The target was a YwqJ-like deaminase from Actinomycetes.

Target sequence: MSDFVPGAASSLLVQGKIYSHTNLSGDGEPNLHPAVRDFFAHLPVEAREPFLGYCAESALVSDQLWGLDTERPGREPVSLDEALPHFAGAAMVSKMIREEGDPDHGQSTTPCAACQALLDRLNIEFIGA

Starting binder sequence: SIEMRILDVIAKIETYAALAQRVRERMLGMPAAERRDLVQELQDHIADDQRLLRRLRRELAAQ

The predicted pose of the binder on its target:
């Protein structure tokens, strides 16, 4: 069975470090950080596309938030407000993943509406939009 | 799915290249030495992934 879903590879530059993710990482369900999950749950229904939470962009943000949680001994998840300083000056870029031979493969793309809203909420610059 | 990994790696290389170009051109709040180090790190990632891509293509051809 193919596990291919149209999507993107994304890279995030944050705090002088580079992180990468794709939305085709296998058959697992995304482990979205509670702050991201709550943010998406409060979006208008028209922004909640069928693949909400499976994007490389949201995975990158979620991974950063989980990372921040490991840096504090408490067990409460970090909020988006608490994470804002971590994302200061951050930049993200995404490229399409399509089947081989598809002319769109490797081309620049923009986040879906939900992920764009998340990036806007965290003041993360998206390159090439 | 070696094919899937190949596609993922190609797209990741493109993201590294785009970030490197942005860092060269527009990251004005960052010292020049830091920008050069970041560009080099991105280029190293590209080189590593190009090596991986060559290996994956050989493995695919051997199937």
């Amino acid at each position: 069975m193919s596990d291919f879903v149209p999507g993107a590879a994304s890279s995030l530059l944050v705090q002088g470090k580079i992180y990468s993710h794709t939305n085709l990482s296998g058959d697992g369900e995304p482990n979205l950080h509670p702050a991201v999950r709550d943010f998406f749950a409060h979006l208008p229904v028209e922004a909640r596309e069928p693949f909400l939470g499976y994007c490389a962009e949201s995975a990158l943000v979620s991974d950063q938030l989980w990372g921040l949680d490991t840096e504090r001994p408490g067990r409460e998840p970090v909020s988006l407000d608490e994470a804002l300083p971590h994302f200061a000056g951050a930049a993200m870029v995404s490229k399409m993943i399509r089947e081989e031979g598809d002319p769109d493969h490797g081309q620049s793309t923009t986040p879906c509406a939900a992920c764009q809203a998340l990036l806007d909420r965290l003041n993360i610059e998206f390159i090439g939009a | 799915s070696i094919e899937m990994r190949i596609l993922d790696v190609i797209a990741k290389i493109e993201t590294y290249a785009a970030l490197a170009q942005r860092v060269r051109e527009r990251m004005l709040g960052m010292p020049a030495a830091e920008r050069r180090d970041l560009v080099q790190e991105l280029q190293d990632h590209i080189a590593d992934d190009q090596r991986l891509l060559r290996r994956l293509r050989r493995e695919l051809a051997a199937q």

All structures and outcomes here were computed rather than measured, so every effect on binding is a prediction.

## Design 1: K12E and T15S

With K12E and T15S in the binder's first helix, the modelled interface deteriorated relative to the start. Glu12 still lay against the target's Ser20 and added a hydrogen bond to it. Ser15 kept threonine's hydrogen bond to target Ser11 but lost its packing against Ala9, Ser10, Val93 and Lys95 on the target's strands. Serine is threonine without the methyl group, so that missing group was a plausible cause, although the mutations were not tested separately. The start remained the running best.

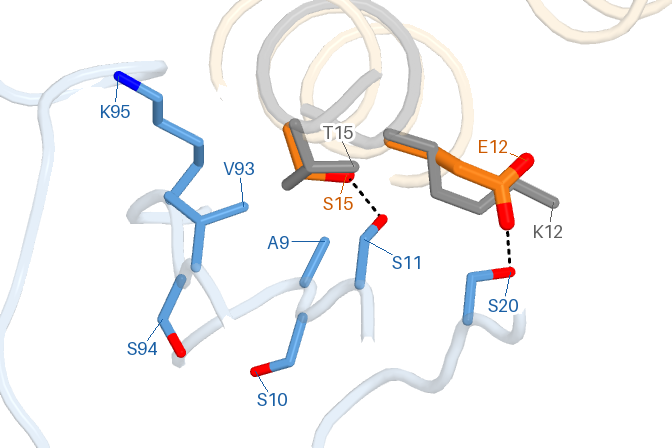
T15S and K12E, with old side chains in gray, new ones in orange and target residues, including Ser11, Ser20 and Val93, in blue. In every panel, a dashed line is a polar contact in that particular model; some don't hold up in repeat predictions, and the text doesn't count them.

## Design 2: R22H

The single mutation R22H, further along the first helix, improved the modelled interface. Arg22 had formed a salt bridge with the target's Glu125 and rested against its Ile127. His22 kept only the Ile127 contact, while Met27 in the binder's loop newly reached target Leu13. That added hydrophobic contact may have helped, but the contacts did not clearly explain why giving up a salt bridge was favorable. R22H was carried forward.

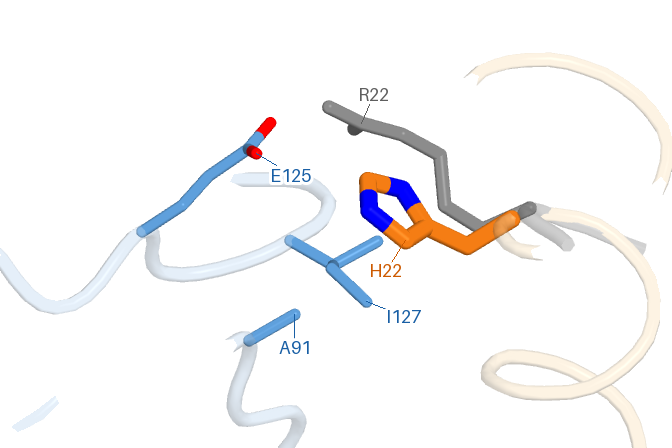
R22H beside target Ala91, Glu125 and Ile127.

## Design 3: L7N and T15I

Combining L7N and T15I made the modelled interface deteriorate sharply. Binder Leu7 had lain against Glu99, Glu100 and His105 in a target loop. Asn7 gained a hydrogen bond to the backbone of target Arg98, but lost the Glu100 contact and a backbone hydrogen bond with His105. Ile15 preserved threonine's packing yet had no hydroxyl to offer target Ser11.

Elsewhere, binder Ala11 parted from target Ile97, and binder Tyr16 from target Ile18 and Ser20. These losses suggested a less well seated helix, despite a new salt bridge between binder Arg26 and target Glu125. Neither mutation was kept.

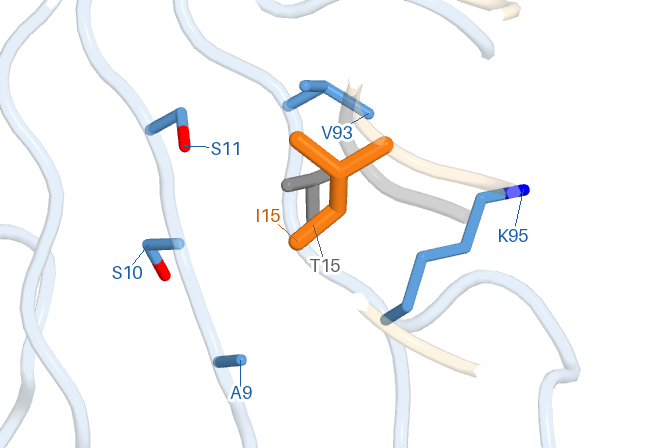
T15I among target Ala9, Ser10, Ser11, Val93 and Lys95.

## Design 4: I10E and E41Q

I10E in the first helix and E41Q in the second together brought a large improvement in the modelled interface. Ile10 had only grazed the target's His105, whereas Glu10 hydrogen-bonded to it. Gln41 stayed against target Ile18 and added a hydrogen bond to the backbone of target Gly16. A glutamine amide can donate such a bond to a backbone carbonyl, which a charged glutamate cannot.

Binder Glu14 also gained contact with target Gly106, while binder Leu7 lost its backbone hydrogen bond with His105. Either mutation, or both, could have driven the gain, and both entered the running best.

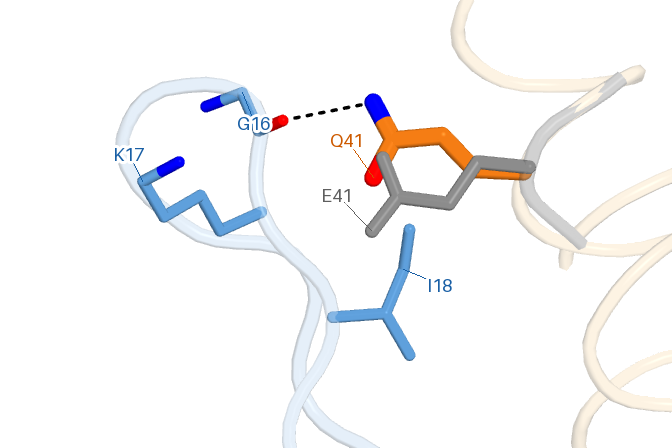
E41Q next to target Gly16, Lys17 and Ile18.

## Design 5: D8M

D8M, early in the first helix, left the modelled interface about as good as before. Asp8 had touched the target's Thr22, and the longer methionine reached its Ile97 as well. Binder Met4 picked up target Phe4 and Leu24, and binder Leu7 also met Phe4. Extra nonpolar contact in this area apparently offered little, and design 4 remained the running best.

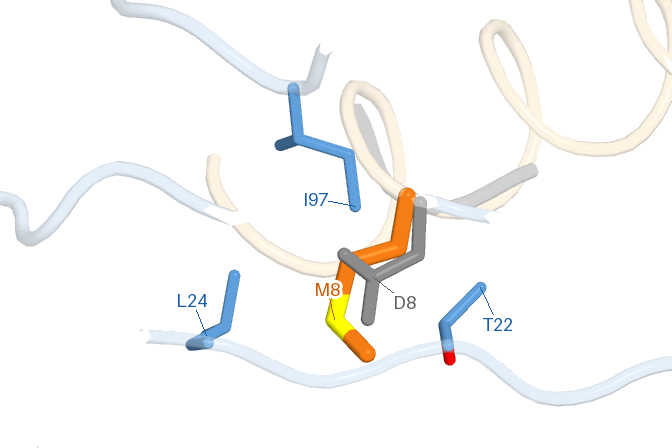
D8M with target Thr22, Leu24 and Ile97.

## Design 6: T15Q and H22M

When T15Q was paired with H22M, the modelled interface deteriorated severely. The binder could no longer be placed reliably on the target, so there were no new contacts to interpret. Its Thr15 had fitted among the target's strand residues while bonding to Ser11, and its His22 had leaned on target Ile127. Glutamine may have been too long for the threonine site, but a cost from Met22 could not be excluded. Both mutations were dropped.

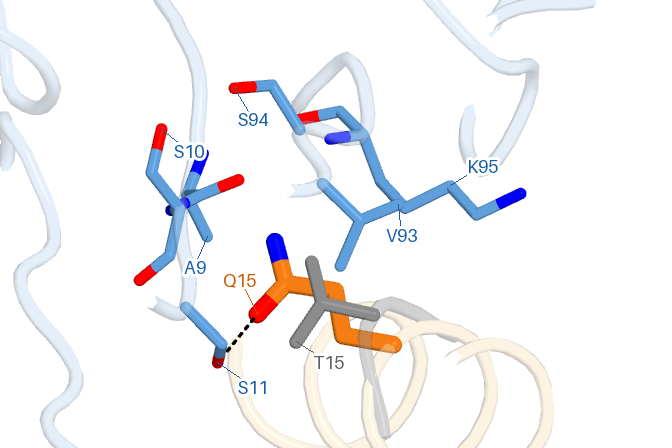
T15Q with target residues including Ser11, Val93 and Lys95.

## Design 7: K12R and L38I

The conservative mutations K12R and L38I, one in each helix, improved the modelled interface. Lys12 had been making only glancing contact with the target's Ala9 and Ser20, while Arg12 settled against Ser20. Ile38 touched target Leu13 and Gly16, just as leucine had. Arginine's broad, flat end may have covered the strand better, though isoleucine's different branching could also have mattered. This design became the running best.

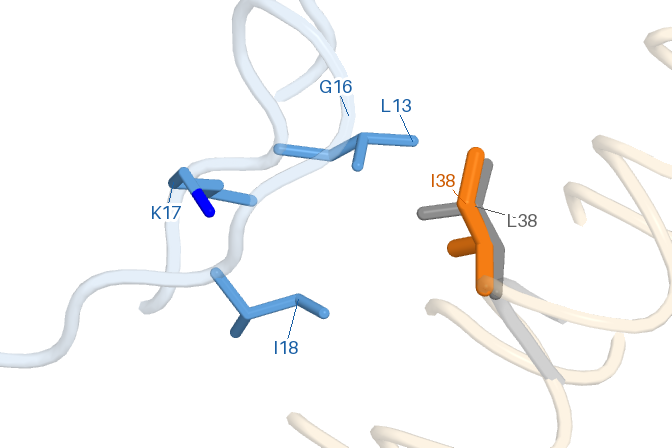
L38I near target Leu13, Gly16, Lys17 and Ile18.

## Design 8: Y16H and H45N

With Y16H in the first helix and H45N in the second, the modelled interface held steady. Tyr16 had packed against the target's Ser11 and Ile18 and hydrogen-bonded to its Ser20. The smaller His16 gave up that packing but bonded to both serines. Asn45 scarcely reached Ile18, on which His45 had rested. Added polar bonding may have offset the lost packing, and the running best stayed as it was.

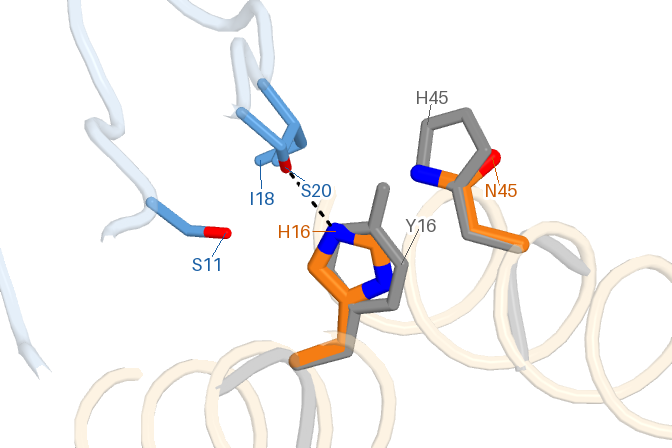
Y16H and H45N facing target Ser11, Ile18 and Ser20.

## Design 9: T15M and Y16H

Y16H appeared again, now with T15M, and the modelled interface deteriorated. Met15 covered the same target patch as threonine but lost the hydrogen bond to Ser11, and His16 bonded only to target Ser20. The binder's Asp8, Arg12 and Leu19 also lost contact with target Thr22, Ser20 and Leu13, respectively. Since Y16H had been tolerated in design 8, the bulkier residue at position 15 was the likelier cause. The pair was not kept.

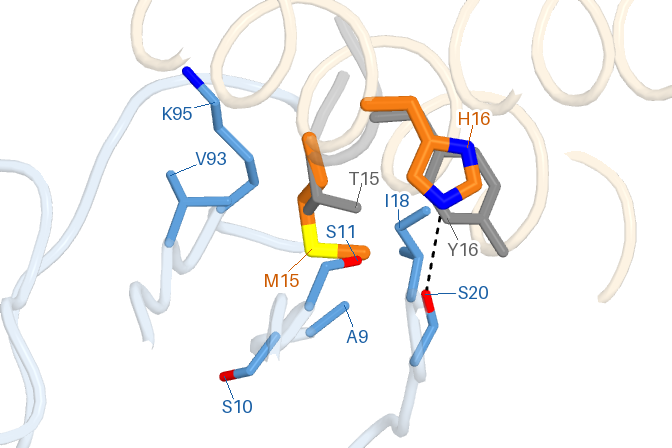
T15M and Y16H with target residues including Ser11, Ile18, Ser20 and Val93.

## Design 10: Y16Q and L19H

Y16Q and L19H, about a helical turn apart, produced a large deterioration in the modelled interface. Gln16 lost tyrosine's packing and hydrogen bond, merely brushing the target's Ser20. Leu19 had sat on target Ser11, Leu13 and Val93. His19 reached further and hydrogen-bonded to target Ser11 and the Ala91 backbone.

Meanwhile, binder Thr15 lost its own Ser11 bond and its Val93 contact, and binder Gln41 came away from target Ile18. A polar ring on this largely hydrophobic patch may have displaced its neighbors, adding to the loss of tyrosine. Both mutations were discarded.

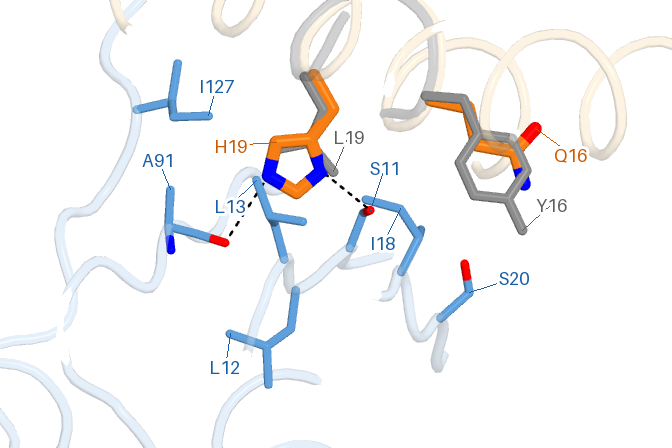
L19H and Y16Q among target residues including Ser11, Leu13, Ser20 and Ala91.

## Design 11: D8E and L19I

After D8E and L19I, the modelled interface was neither better nor worse. Glu8 touched the target's Leu24 in place of Thr22. Ile19 retained leucine's contacts with target Ser11, Leu13 and Val93, although binder Tyr16 slipped off Ser11. Position 19 therefore seemed to accept another aliphatic side chain of the same size. Design 7 remained the running best.

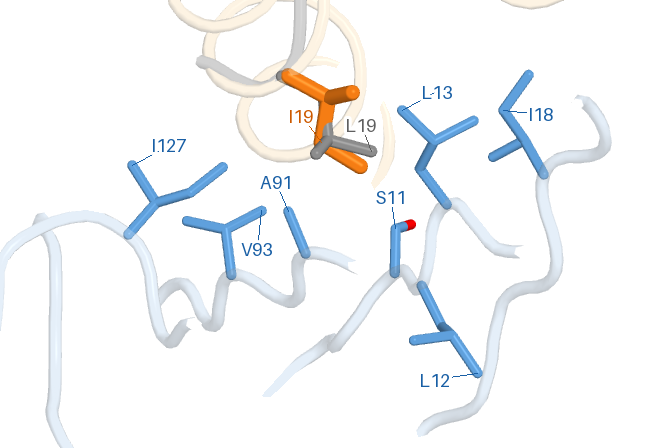
L19I against target residues including Ser11, Leu13 and Val93.

## Design 12: D8M

Repeated on the newer running best, D8M again made no appreciable difference to the modelled interface. Met8 added the target's Leu24 and Ile97 to aspartate's Thr22 contact. Binder Met4 also reached Leu24, while binder Tyr16 lost its contact with target Ser11. As in design 5, a wider footprint brought no predicted benefit, and the mutation was left out.

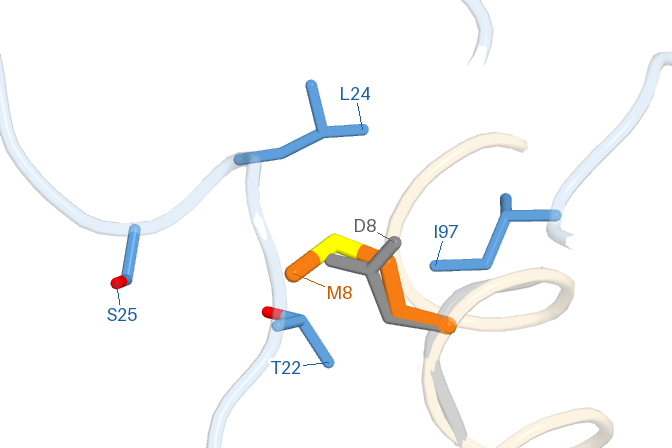
D8M beside target Thr22, Leu24, Ser25 and Ile97.

## Design 13: D8E and H45F

D8E with H45F gave a modelled interface on a par with the running best. Glu8 kept the target's Thr22 and reached its Ile97, and binder Met4 met target Leu24. Phe45 lay on target Ile18 as histidine had, suggesting that either ring could cover this hydrophobic side chain. Neither mutation was carried forward.

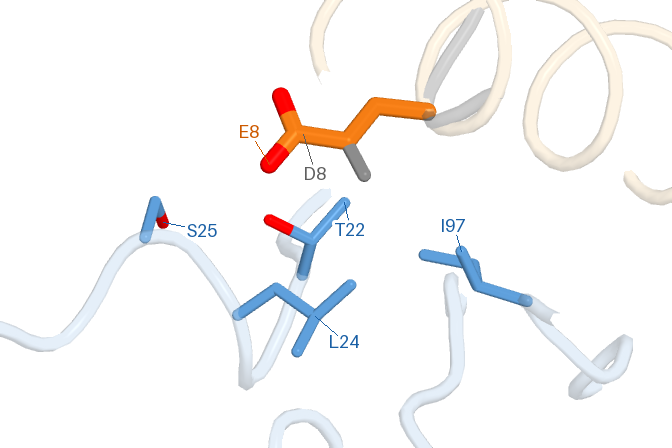
D8E near target Thr22, Leu24, Ser25 and Ile97.

## Design 14: E14N

The modelled interface fared about the same with E14N, in the middle of the first helix. Glu14 had packed against the target's Lys95 and Gly106. Asn14 stayed on Lys95 and hydrogen-bonded to the Gly106 backbone. A negative charge thus appeared dispensable here despite the nearby lysine, perhaps because the new bond compensated. The running best retained Glu14.

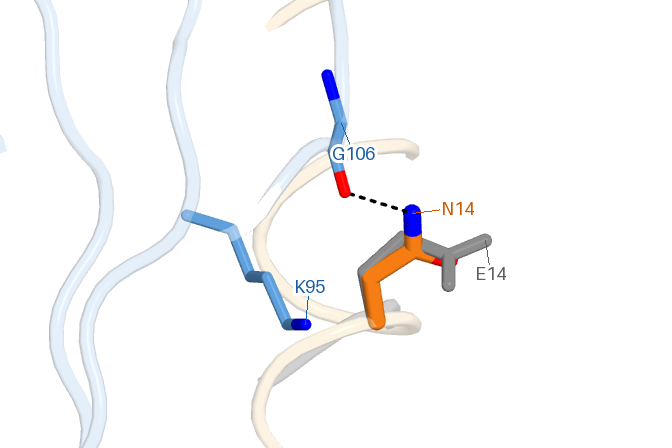
E14N with target Lys95 and Gly106.

## Design 15: D8Y and E14W

D8Y and E14W replaced acidic residues with large aromatics, and the modelled interface showed no clear gain or loss. Tyr8 spread beyond the target's Thr22 onto its Ala9, His21 and Ile97. Trp14 kept glutamate's partners, target Lys95 and Gly106, while binder Thr15 lost contact with target Ser10. Both positions seemed to have room for bulk without needing it, and the mutations were not kept.

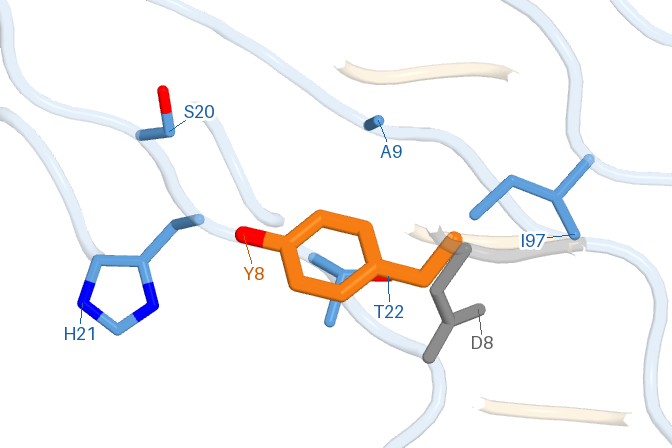
D8Y alongside target Ala9, Ser20, His21, Thr22 and Ile97.

## Design 16: L7F and R12F

Introducing phenylalanines through L7F and R12F left the modelled interface roughly level with the running best. Phe7 added the target's Glu100 to leucine's contacts with Glu99 and His105. Phe12 covered target Ala9, His21 and Thr22 as well as Ser20, arginine's partner. These surfaces were largely polar, which may explain why hydrophobic rings earned nothing overall. The running best was unchanged.

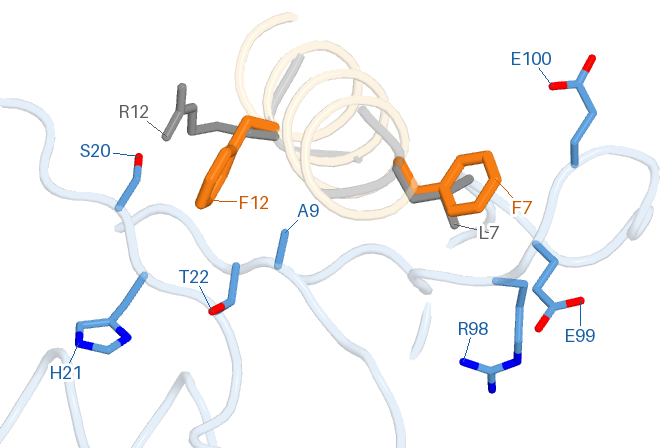
L7F and R12F with target residues including Ser20, His21, Thr22, Glu99 and Glu100.

## Design 17: L19Y and H22Y

With L19Y and H22Y, the modelled interface deteriorated greatly. Tyr19 kept leucine's partners, extended to the target's Leu12, Ile18, Ala91 and Ile127, and hydrogen-bonded to the target backbone at Leu13 and Ala91. In the running best, binder His22 touched target Ile127 and by now also hydrogen-bonded to Glu125; Tyr22 did both and reached Ala91. Binder Gln41 gained a bond to the backbone of target Ile18, while binder Ile38 lost target Gly16.

The contacts alone did not explain the outcome. Crowding by large rings on adjacent helical turns was one possibility. Neither mutation was kept.

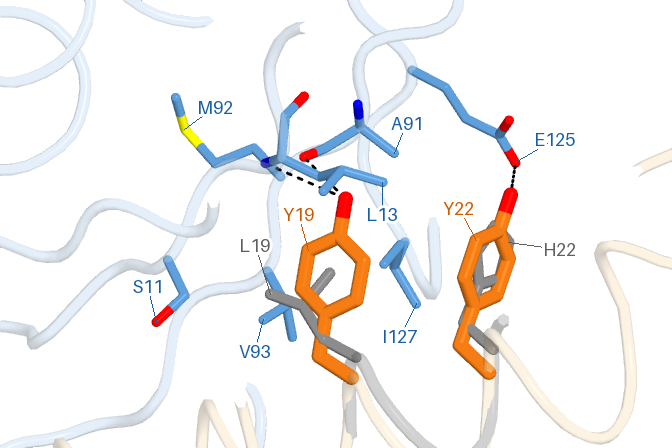
L19Y and H22Y among target residues including Leu13, Ala91, Glu125 and Ile127.

## The overall best and what the predictions favored

Design 7 was the overall best. It carried I10E, K12R, R22H, L38I and E41Q, and its confidently modelled interface was greatly improved over the start.

Final binder sequence: SIEMRILDVEARIETYAALAQHVRERMLGMPAAERRDIVQQLQDHIADDQRLLRRLRRELAAQ

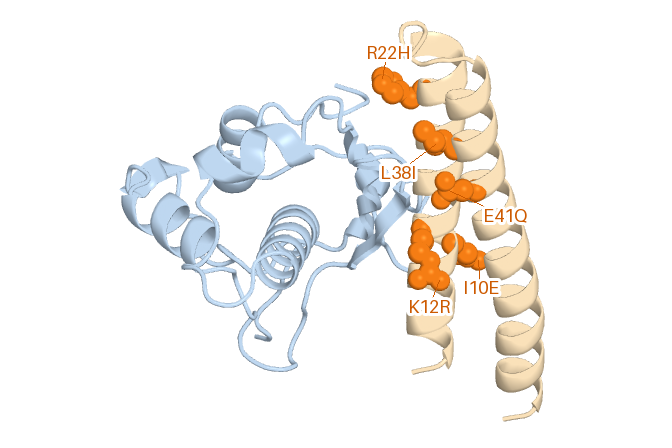
The final complex, with the target in pale blue, the binder in pale orange and side chains that differ from the start as orange spheres.

The predictions favored a first helix seated on the target's strands through binder positions 15, 16 and 19. Position 15 was best served by threonine, which combined compact packing with a hydrogen bond to target Ser11. Every design that replaced it deteriorated, although each carried another mutation too. Position 16 suited a ring able to bond to target Ser20, either tyrosine or histidine. Position 19 suited leucine or isoleucine against target Leu13 and Val93.

Around that center, the models preferred histidine to arginine at binder position 22, beside target Glu125 and Ile127. They favored Glu10 and Gln41 as a pair, bonding to target His105 and the Gly16 backbone, and likewise Arg12 with Ile38. The binder's Met27 and Ile38 covered target Leu13, while its Gln41, Leu42 and His45 covered target Ile18.

Binder positions 8, 14 and 45 tolerated varied side chains without predicted gain, as did 7 and 12 when both became phenylalanine. The predictions argued against shrinking or enlarging Thr15, placing polar rings at position 19, and adding bulk merely to touch more of the target.